# Side-chain changes in an antibody Fv against ferrous iron transport protein A

The target is ferrous iron transport protein A from the Terrabacteria group.

Target sequence: MILPIANTERDYVILEVAGTDKLRQYLASLGIIKGKSLRIMSQGKTGTIILVNETRLALNYDIAKLITIA

Starting Fv, with each chain numbered sequentially: VH: QVQLQQSGAELVKPGASVKISCKASGVNLDYDTINWVKQRPGKGLEWIGQIAVILDKTNYNGKFKGKATLTADKSSSTAYMQLSSLSSEDSAVYFCARERLFVLLGAMDYWGQGTSVTVSS VL: DIQMTQTTSSLSASLGDRVTISCRASQDIDKRLNWYQQKPDGTVKLLIYYASDLASGVPSRFSGSGSGTDYSLTISNLEQEDIATYFCQQSADYPYTFGGGTKLEIK

The predicted pose of the binder on its target:
């Protein structure tokens, strides 16, 4: 499923990251890459807050929808 | 060391335009959002908008749509804000401020020194 | 737009005091709240982000707390360099908005 529809306070594994090469490289540098785990901290009007590699990230819907998780 | 250096003070006539520059060192504009903030005495701080180069996206406070235009030149690591159709209400100090894309959760961790714009009456 | 309210516009305290500056949001902002210090010369510095996370290089005598709509900044062991105006800012929804500021003076 895509990140914006997933439940909060749960851990997921990243299956796929879409987008331009440059955006994917930046997301990977933050720990958003296939096979890594993330935890969804909140879902809100301005997007999704996740925890990955001990770092909180805020992703708007247009970015969050590029991330497929299980 | 992150530094944001803004262009110097501007004294302009009503109806004119001004373009403020914000030169970044120690940052990669690809991975940072540059925010712009207005400060008038008695009005506090107002967020004008932001530009994120990697997303090819600008976001504006609706109050400043048509007033402010945000651009960036990646080759010179410089962000710009143009203010058009200036009036006395545009007399203020304008800041640029960095937000590391996705990491700072909307917080602006480094600010320029501010640029004073005075619109003569 | 989300309105941010700092009901105390100015505050006077003594060196070594502990002061608390309050900030209230017009709706739940889920800890998407940041604090800034503006010195008298106009320079601005991030103190706290995500309600309670200390920004790089900021002394530990600064701390933030809160959730929902109610947030606070606490300065322990007040020092002369803490003379400034303090602003809260929400990042939960566009446009980002600031509180009106709290000016801190040392007597």
């Amino acid at each position: 499923m895509i990140l914006p529809i997933a439940n909060t306070e749960r851990d997921y594994v990243i299956l796929e990251v879409a987008g331009t090469d440059k955006l994917r490289q930046y997301l990977a540098s933050l720990g958003i890459i296939k096979g890594k785990s993330l935890r969804i901290m909140s879902q809100g009007k301005t997007g999704t807050i996740i925890l990955v590699n001990e770092t909180r990230l805020a992703l708007n819907y247009d970015i969050a929808k590029l991330i497929t998780i299980a | 060391q992150v530094q944001l250096q803004q262009s110097g003070a501007e004294l302009v006539k009503p109806g004119a335009s001004v373009k403020i520059s914000c030169k970044a060192s120690g940052v990669n504009l690809d991975y940072d959002t540059i925010n712009w903030v207005k400060q008038r005495p008695g009005k506090g701080l107002e967020w004008i908008g932001q530009i994120a180069v990697i997303l090819d996206k600008t976001n504006y406070n609706g109050k400043f749509k048509g007033k402010a235009t945000l651009t960036a030149d990646k080759s010179s690591s410089t962000a710009y804000m143009q203010l058009s159709s200036l009036s006395s209400e545009d007399s203020a100090v304008y800041f640029c401020a960095r937000e590391r894309l996705f990491v700072l959760l909307g917080a602006m961790d480094y600010w320029g020194q501010g640029t004073s714009v005075t619109v003569s009456s | 737009d989300i309105q941010m309210t700092q009901t105390t516009s100015s505050l006077s305290a003594s060196l070594g005091d502990r002061v608390t500056i309050s900030c209230r949001a017009s709706q739940d902002i889920d800890k998407r709240l940041n604090w800034y210090q503006q010195k008298p010369d106009g320079t601005v510095k991030l103190l706290i982000y995500y309600a309670s996370d200390l920004a790089s290089g900021v002394p530990s005598r600064f701390s933030g707390s809160g959730s929902g709509t109610d947030y606070s900044l606490t300065i322990s062991n007040l020092e002369q360099e803490d003379i400034a105006t303090y602003f809260c800012q929400q990042s939960a929804d566009y446009p980002y908005t600031f509180g009106g500021g709290t000016k801190l003076e040392i007597k």

All structures and effects on binding described here are computed predictions, not measurements.

Variant 1. Heavy-chain F102->M changes a CDR-H3 residue that rests against target L23, Y26, L27, L30, L59 and I63 and forms a backbone hydrogen bond with target A58. The change is computed to be neutral, so the starting design remains the current lead. Methionine keeps the hydrogen bond and trades L23 and Y26 for L57 and A58. This hydrophobic patch apparently accepts a flexible chain as readily as a ring.

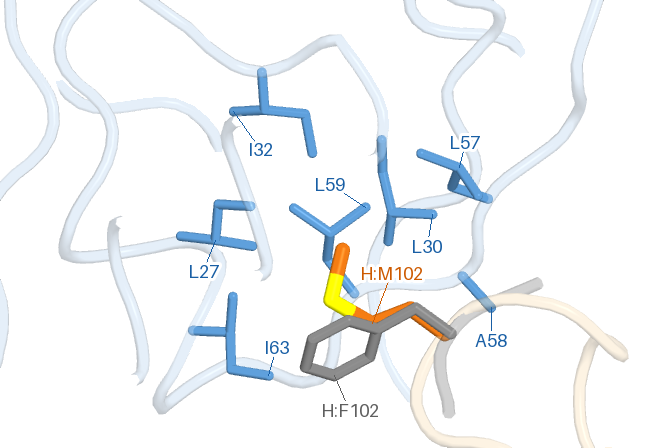
Heavy-chain F102->M with target L27, L30, L59 and I63, showing the old side chain in gray, the new one in orange and the target in blue. Each close-up shows one of several predicted models, with close polar atoms joined by dashes; the description keeps to bonds found in a majority of the models.

Variant 2. Heavy-chain F102->L puts a branched aliphatic residue into the same patch. Again the computed effect is neutral, and the change is dropped. Leucine retains all of the phenylalanine's contacts except target L23, while heavy-chain Y31 picks up target K22. Aromaticity seems unnecessary at this position.

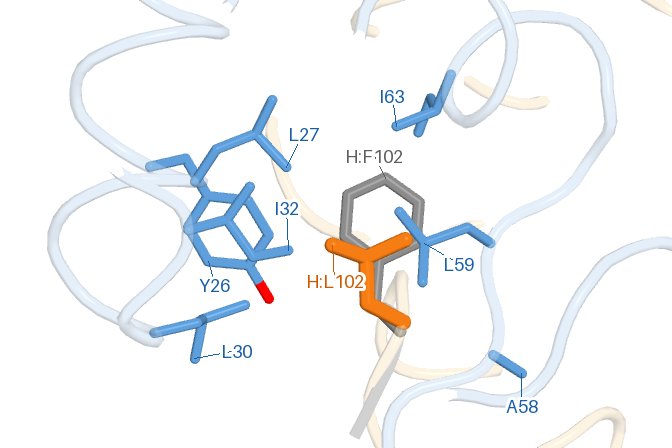
Heavy-chain F102->L with target Y26, L27, L30, L59 and I63.

Variant 3. Heavy-chain L55->N/L101->K replaces a CDR-H2 leucine lying against target I63 and a CDR-H3 leucine whose backbone hydrogen-bonds to target Y26. The pair is computed to be unfavorable and is discarded. N55 has no stable contact, and K101 only grazes target A58, N60 and I63, without the bond to Y26. Heavy-chain I54 also loses target L23. Polar groups probably suit this hydrophobic surface poorly, although the cost cannot be assigned to either change alone.

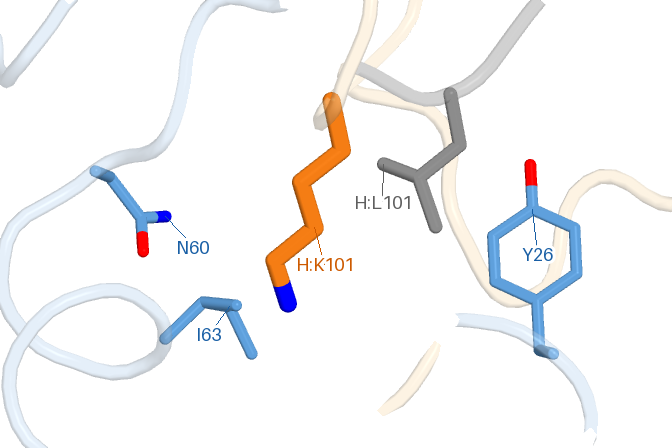
Heavy-chain L101->K with target Y26, N60 and I63.

Variant 4. Heavy-chain R100->K/L105->P alters two CDR-H3 residues: R100 has no persistent target contact, and L105 touches target A58. Together they are computed to make no appreciable difference, and neither is kept. K100 likewise stays off the target, while P105 touches both A58 and I49. The loop appears to tolerate proline's backbone constraint here.

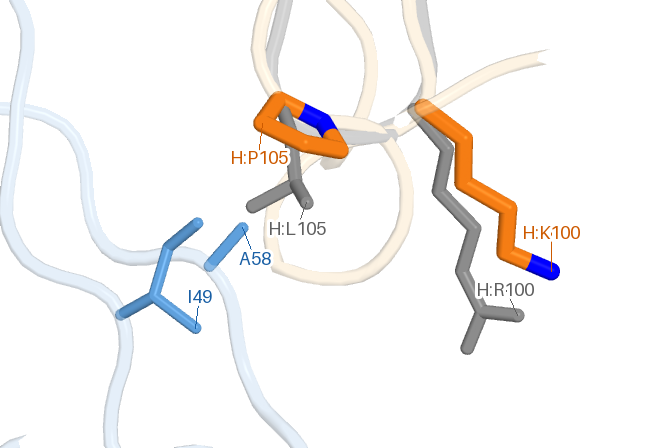
Heavy-chain R100->K/L105->P with target I49 and A58.

Variant 5. Heavy-chain L105->F enlarges the side chain next to target A58. This is computed to be neutral, and leucine stays. Like proline, phenylalanine contacts target I49 and A58. The strand surface here seems to accept nonpolar residues of quite different shapes without rewarding extra bulk.

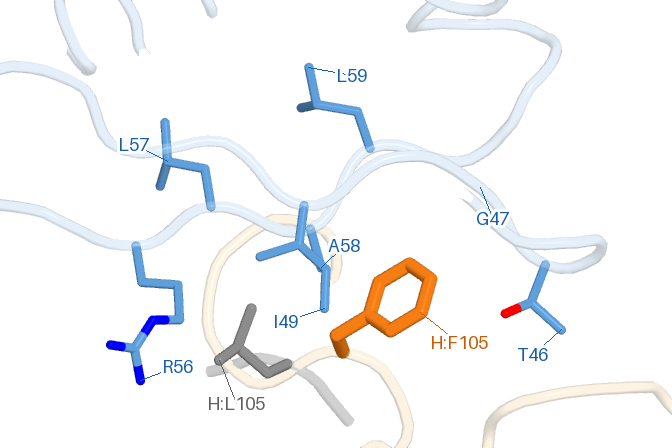
Heavy-chain L105->F with target I49, R56, L57 and A58.

Variant 6. Light-chain R32->H changes a CDR-L1 arginine that hydrogen-bonds to target S42 and T46 and lies against I49. Predicted binding is essentially unchanged, so arginine is retained. Histidine preserves the S42 bond and the I49 contact but loses T46, which suggests that this particular bond to T46 is dispensable.

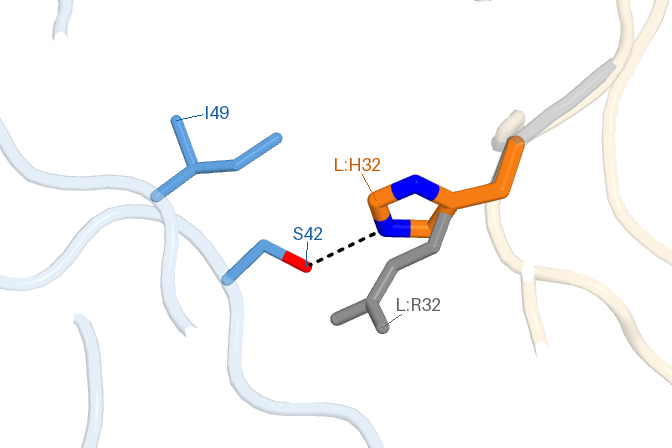
Light-chain R32->H with target S42 and I49.

Variant 7. Heavy-chain F102->K/light-chain S91->P combines a change at the hydrophobic patch with one at a CDR-L3 serine that just brushes target T46. The combination is computed to be neutral and is not carried forward. K102 keeps the backbone bond to target A58 but packs against only L30 and L57. P91 makes a backbone hydrogen bond to T46, while light-chain R32 loses target T46 and I49. Gains and losses may cancel, or the extensive packing of F102 may be worth less than it looks.

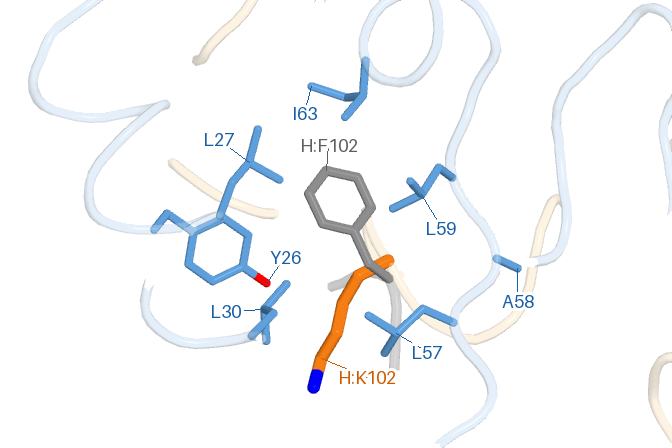
Heavy-chain F102->K with target L27, L30, L57 and A58.

Variant 8. Light-chain D30->N removes the charge from a CDR-L1 residue that hydrogen-bonds to target S42. The change is computed to be favorable, and this variant becomes the current lead. Asparagine keeps the S42 bond, while light-chain R32 loses target T46 and I49, so the contacts do not explain the gain. One possibility is that a neutral amide is cheaper to strip of water than a carboxylate when its partner is an uncharged serine.

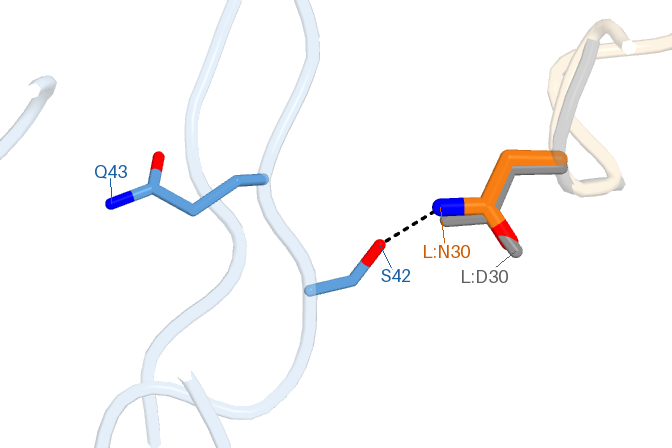
Light-chain D30->N with target S42 and Q43.

Variant 9. Heavy-chain L55->I moves the branch point of the CDR-H2 side chain that sat against target I63 in the starting design. Its computed effect is neutral, and the current lead stands. Isoleucine contacts neighboring target D62 instead. Either aliphatic shape seems adequate beside this helix.

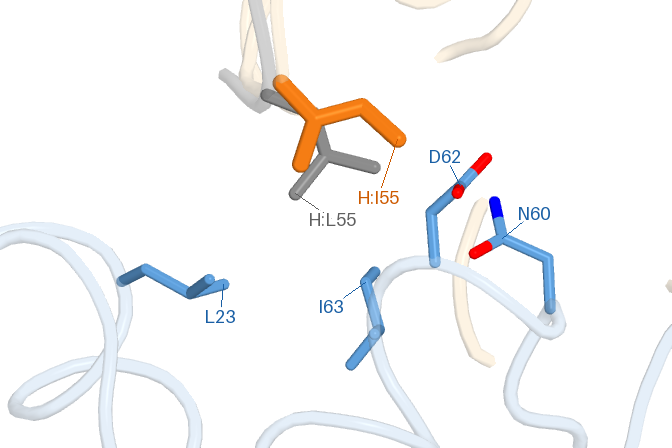
Heavy-chain L55->I with target D62 and I63.

Variant 10. Light-chain Y50->R replaces a CDR-L2 tyrosine that rests on target I49. This change is computed to be unfavorable and is rejected. Arginine makes only glancing contact with target I49, R56 and A58, and the salt bridge from light-chain D53 to target R56 disappears. The likely cost is twofold: the ring's packing is lost, and a positive charge arrives beside a target arginine.

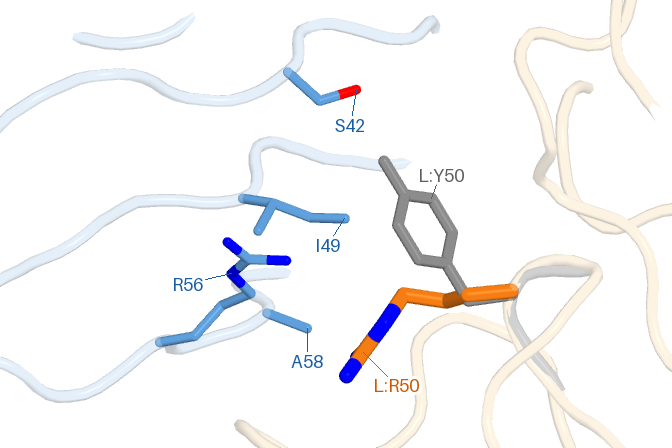
Light-chain Y50->R with target I49, R56 and A58.

Variant 11. Light-chain D93->G removes a CDR-L3 side chain that lies along target K45 and forms a salt bridge with it. The result is computed to be unfavorable, so aspartate stays. Glycine has no lasting target contact, and heavy-chain L101 also loses target I63. Unlike light-chain D30, this aspartate has a positive partner, which probably makes its charge useful. Glycine may also loosen the loop.

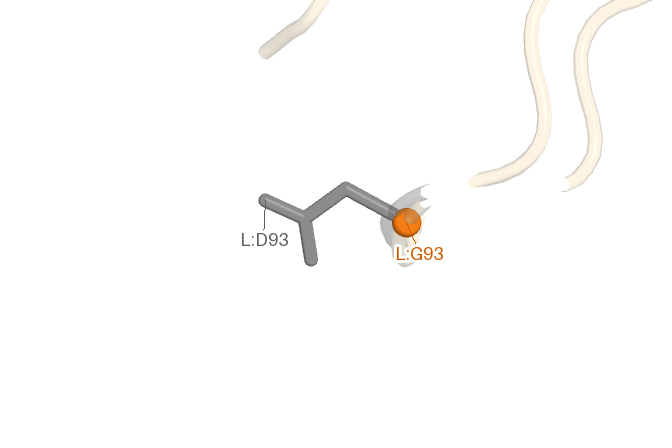
Light-chain D93->G, with no target residue near enough to be drawn.

Variant 12. Heavy-chain I54->A shortens a CDR-H2 residue in contact with target L23. The shorter side chain is computed to be unfavorable and is not adopted. Alanine no longer holds any target contact, and packing is also lost between heavy-chain D30 and target K22 and between heavy-chain L101 and target I63. Isoleucine's reach to L23 probably helps seat the surrounding loops.

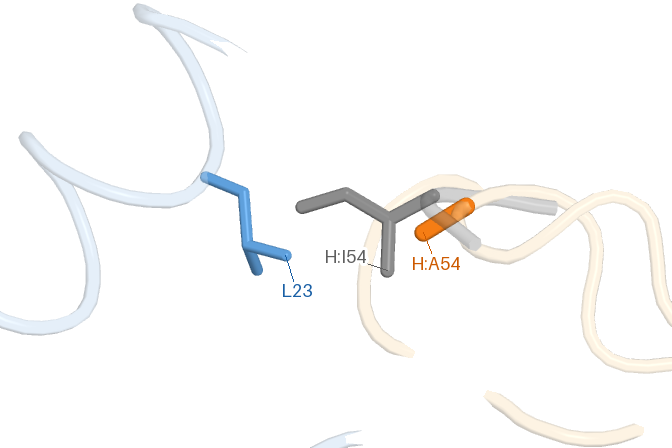
Heavy-chain I54->A with target L23.

Variant 13. Heavy-chain F102->A removes the ring that, in the current lead, contacts target Y26, L27, L30, L59 and I63, alongside the backbone bond to A58. The change is computed to be favorable and gives the new current lead. Alanine only skims the patch, but its neighbors gain: heavy-chain Y31 and I54 pack against target K22, and the heavy-chain L101 backbone bonds to target Y26. In this model, heavy-chain V103 touches target L30 and makes the backbone bond to A58. A small residue may let the loops settle in a way that the longer methionine, leucine and lysine, all tried on the starting design, did not.

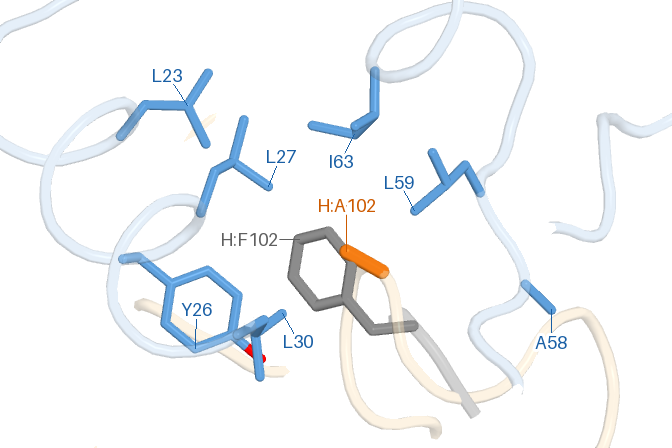
Heavy-chain F102->A with target Y26, L27, L30, L59 and I63.

Variant 14. Heavy-chain I54->E/light-chain R32->W changes both chains. I54 packs against target K22 and L23, while R32 touches target I49 and hydrogen-bonds to S42 and the G47 backbone. The pair is computed to be strongly unfavorable and is discarded. E54 gives up its packing for a hydrogen bond to target T20. W32 keeps the S42 bond and spreads over S42, G47, T48 and I49, but no longer bonds to G47. Losing the L23 contact is a plausible cause, given variant 12, though tryptophan may share the blame.

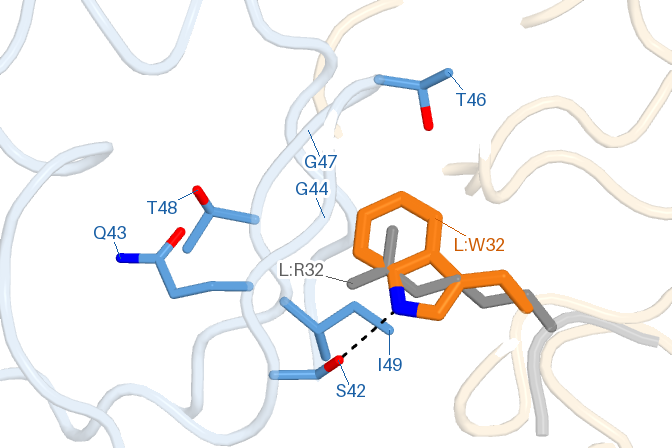
Light-chain R32->W with target S42, G47, T48 and I49.

Variant 15. Light-chain S91->R lengthens a residue whose backbone now hydrogen-bonds to target T46. The computation finds it neutral, and serine is kept. The bond survives, as is reasonable for a main-chain interaction. CDR-H3 contacts are reshuffled, with heavy-chain R100 and L101 packing on target Y26 and heavy-chain V103 losing target L30 and A58, to no net predicted benefit.

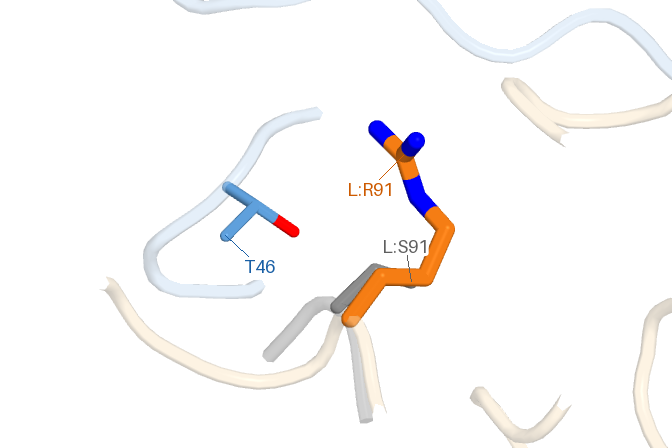
Light-chain S91->R with target T46.

Variant 16. Heavy-chain R100->S/light-chain R32->K replaces two arginines. R100 lightly touches target Y26 and L30, and R32 engages target S42, G47 and I49. This combination is computed to be strongly unfavorable, leaving the current lead in place. S100 just grazes Y26, and K32 keeps only the S42 bond. Heavy-chain L101 loses its bond to target Y26, and heavy-chain V103 loses target L30. Lysine may be a poor substitute for a flat group that both packs and donates hydrogen bonds, or serine may support CDR-H3 less well than a long side chain. The two effects cannot be separated.

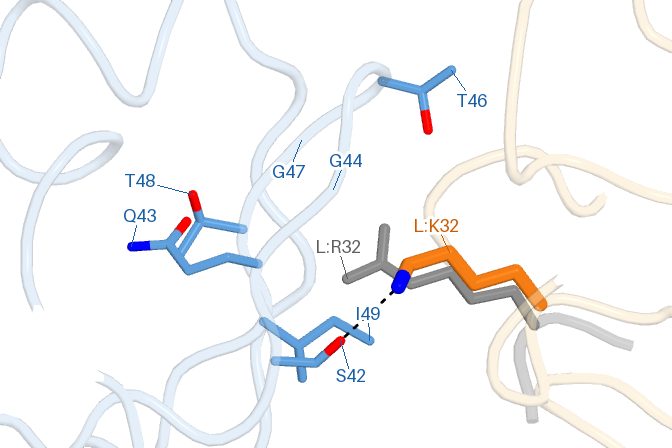
Light-chain R32->K with target S42, G47 and I49.

Variant 17. Heavy-chain A52->I/V103->F enlarges two residues. A52 in CDR-H2 has no stable target contact, while V103 in CDR-H3 touches target L30 and makes the backbone bond to A58. The pair is computed to be favorable, and both changes enter the current lead. I52 packs against target D62, which also gains packing from heavy-chain L55 and a hydrogen bond from heavy-chain N59. F103 covers target L30 and L57 but lacks the A58 bond, which heavy-chain A102 supplies in this design. Better coverage of both areas probably outweighs lost contacts, such as heavy-chain L105 with target A58, but neither change is tested alone.

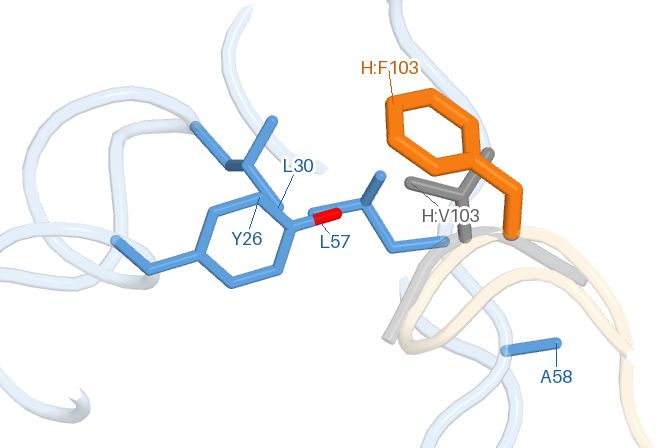
Heavy-chain V103->F with target Y26, L30, L57 and A58.

Variant 18. Heavy-chain D30->S/light-chain A92->L changes a CDR-H1 aspartate salt-bridged to target K22 and a CDR-L3 alanine in faint contact with target K45 and T46. The net effect is computed to be neutral, and neither change is kept. S30 hydrogen-bonds to K22, and the L92 backbone bonds to K45 and T46. The new bonds may offset the lost salt bridge, or neither may matter much.

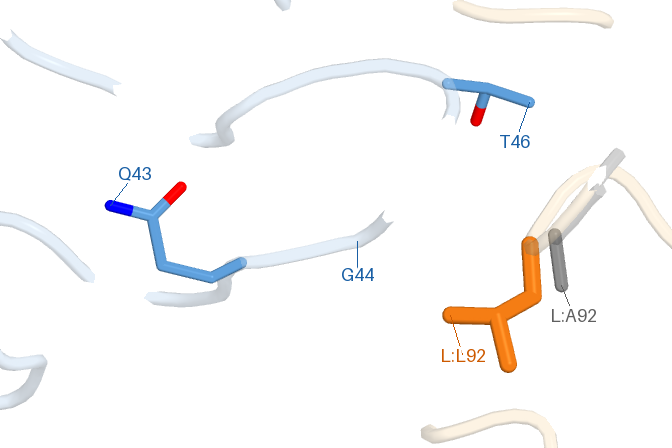
Light-chain A92->L with target Q43, G44 and T46.

The best design is variant 17, which carries heavy-chain A52->I/F102->A/V103->F and light-chain D30->N. Relative to the start, this set is computed to be strongly favorable, and its interface is predicted with confidence.

Final Fv: VH: QVQLQQSGAELVKPGASVKISCKASGVNLDYDTINWVKQRPGKGLEWIGQIIVILDKTNYNGKFKGKATLTADKSSSTAYMQLSSLSSEDSAVYFCARERLAFLLGAMDYWGQGTSVTVSS VL: DIQMTQTTSSLSASLGDRVTISCRASQDINKRLNWYQQKPDGTVKLLIYYASDLASGVPSRFSGSGSGTDYSLTISNLEQEDIATYFCQQSADYPYTFGGGTKLEIK

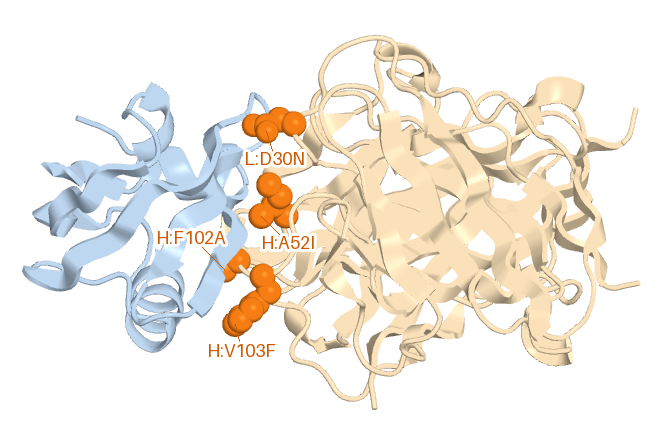
The final complex, with the target in pale blue, the Fv in pale orange and the side chains that differ from the start as orange spheres.

For this target, the predictions favor nonpolar heavy-chain side chains across the surface formed by target L23, Y26, L30, L57 and I63. Heavy-chain I54 reaches L23, and L55 and L101 cover I63. Position 102 does best as a small residue, its backbone paired with target A58, and F103 covers L30 and L57 beside it. F103 is supported only jointly with heavy-chain I52, which joins K57 and N59 around target D62. Heavy-chain 105 tolerates varied nonpolar shapes.

On the light chain, the predictions favor neutral N30 at target S42, a flat hydrogen-bonding residue such as arginine or histidine at 32, and Y50 against target I49. Acidic residues fit where they meet a positive charge: light-chain D93 at target K45 and, though never changed, D53 at target R56. Heavy-chain D30 similarly meets target K22 but may be replaceable.

The predictions argue against shortening heavy-chain I54, removing the light-chain D93 side chain, or placing arginine at light-chain 50 beside target R56. On the evidence of paired changes only, they also disfavor polar replacements for heavy-chain I54, L55 and L101, serine at heavy-chain 100, and tryptophan or lysine at light-chain 32.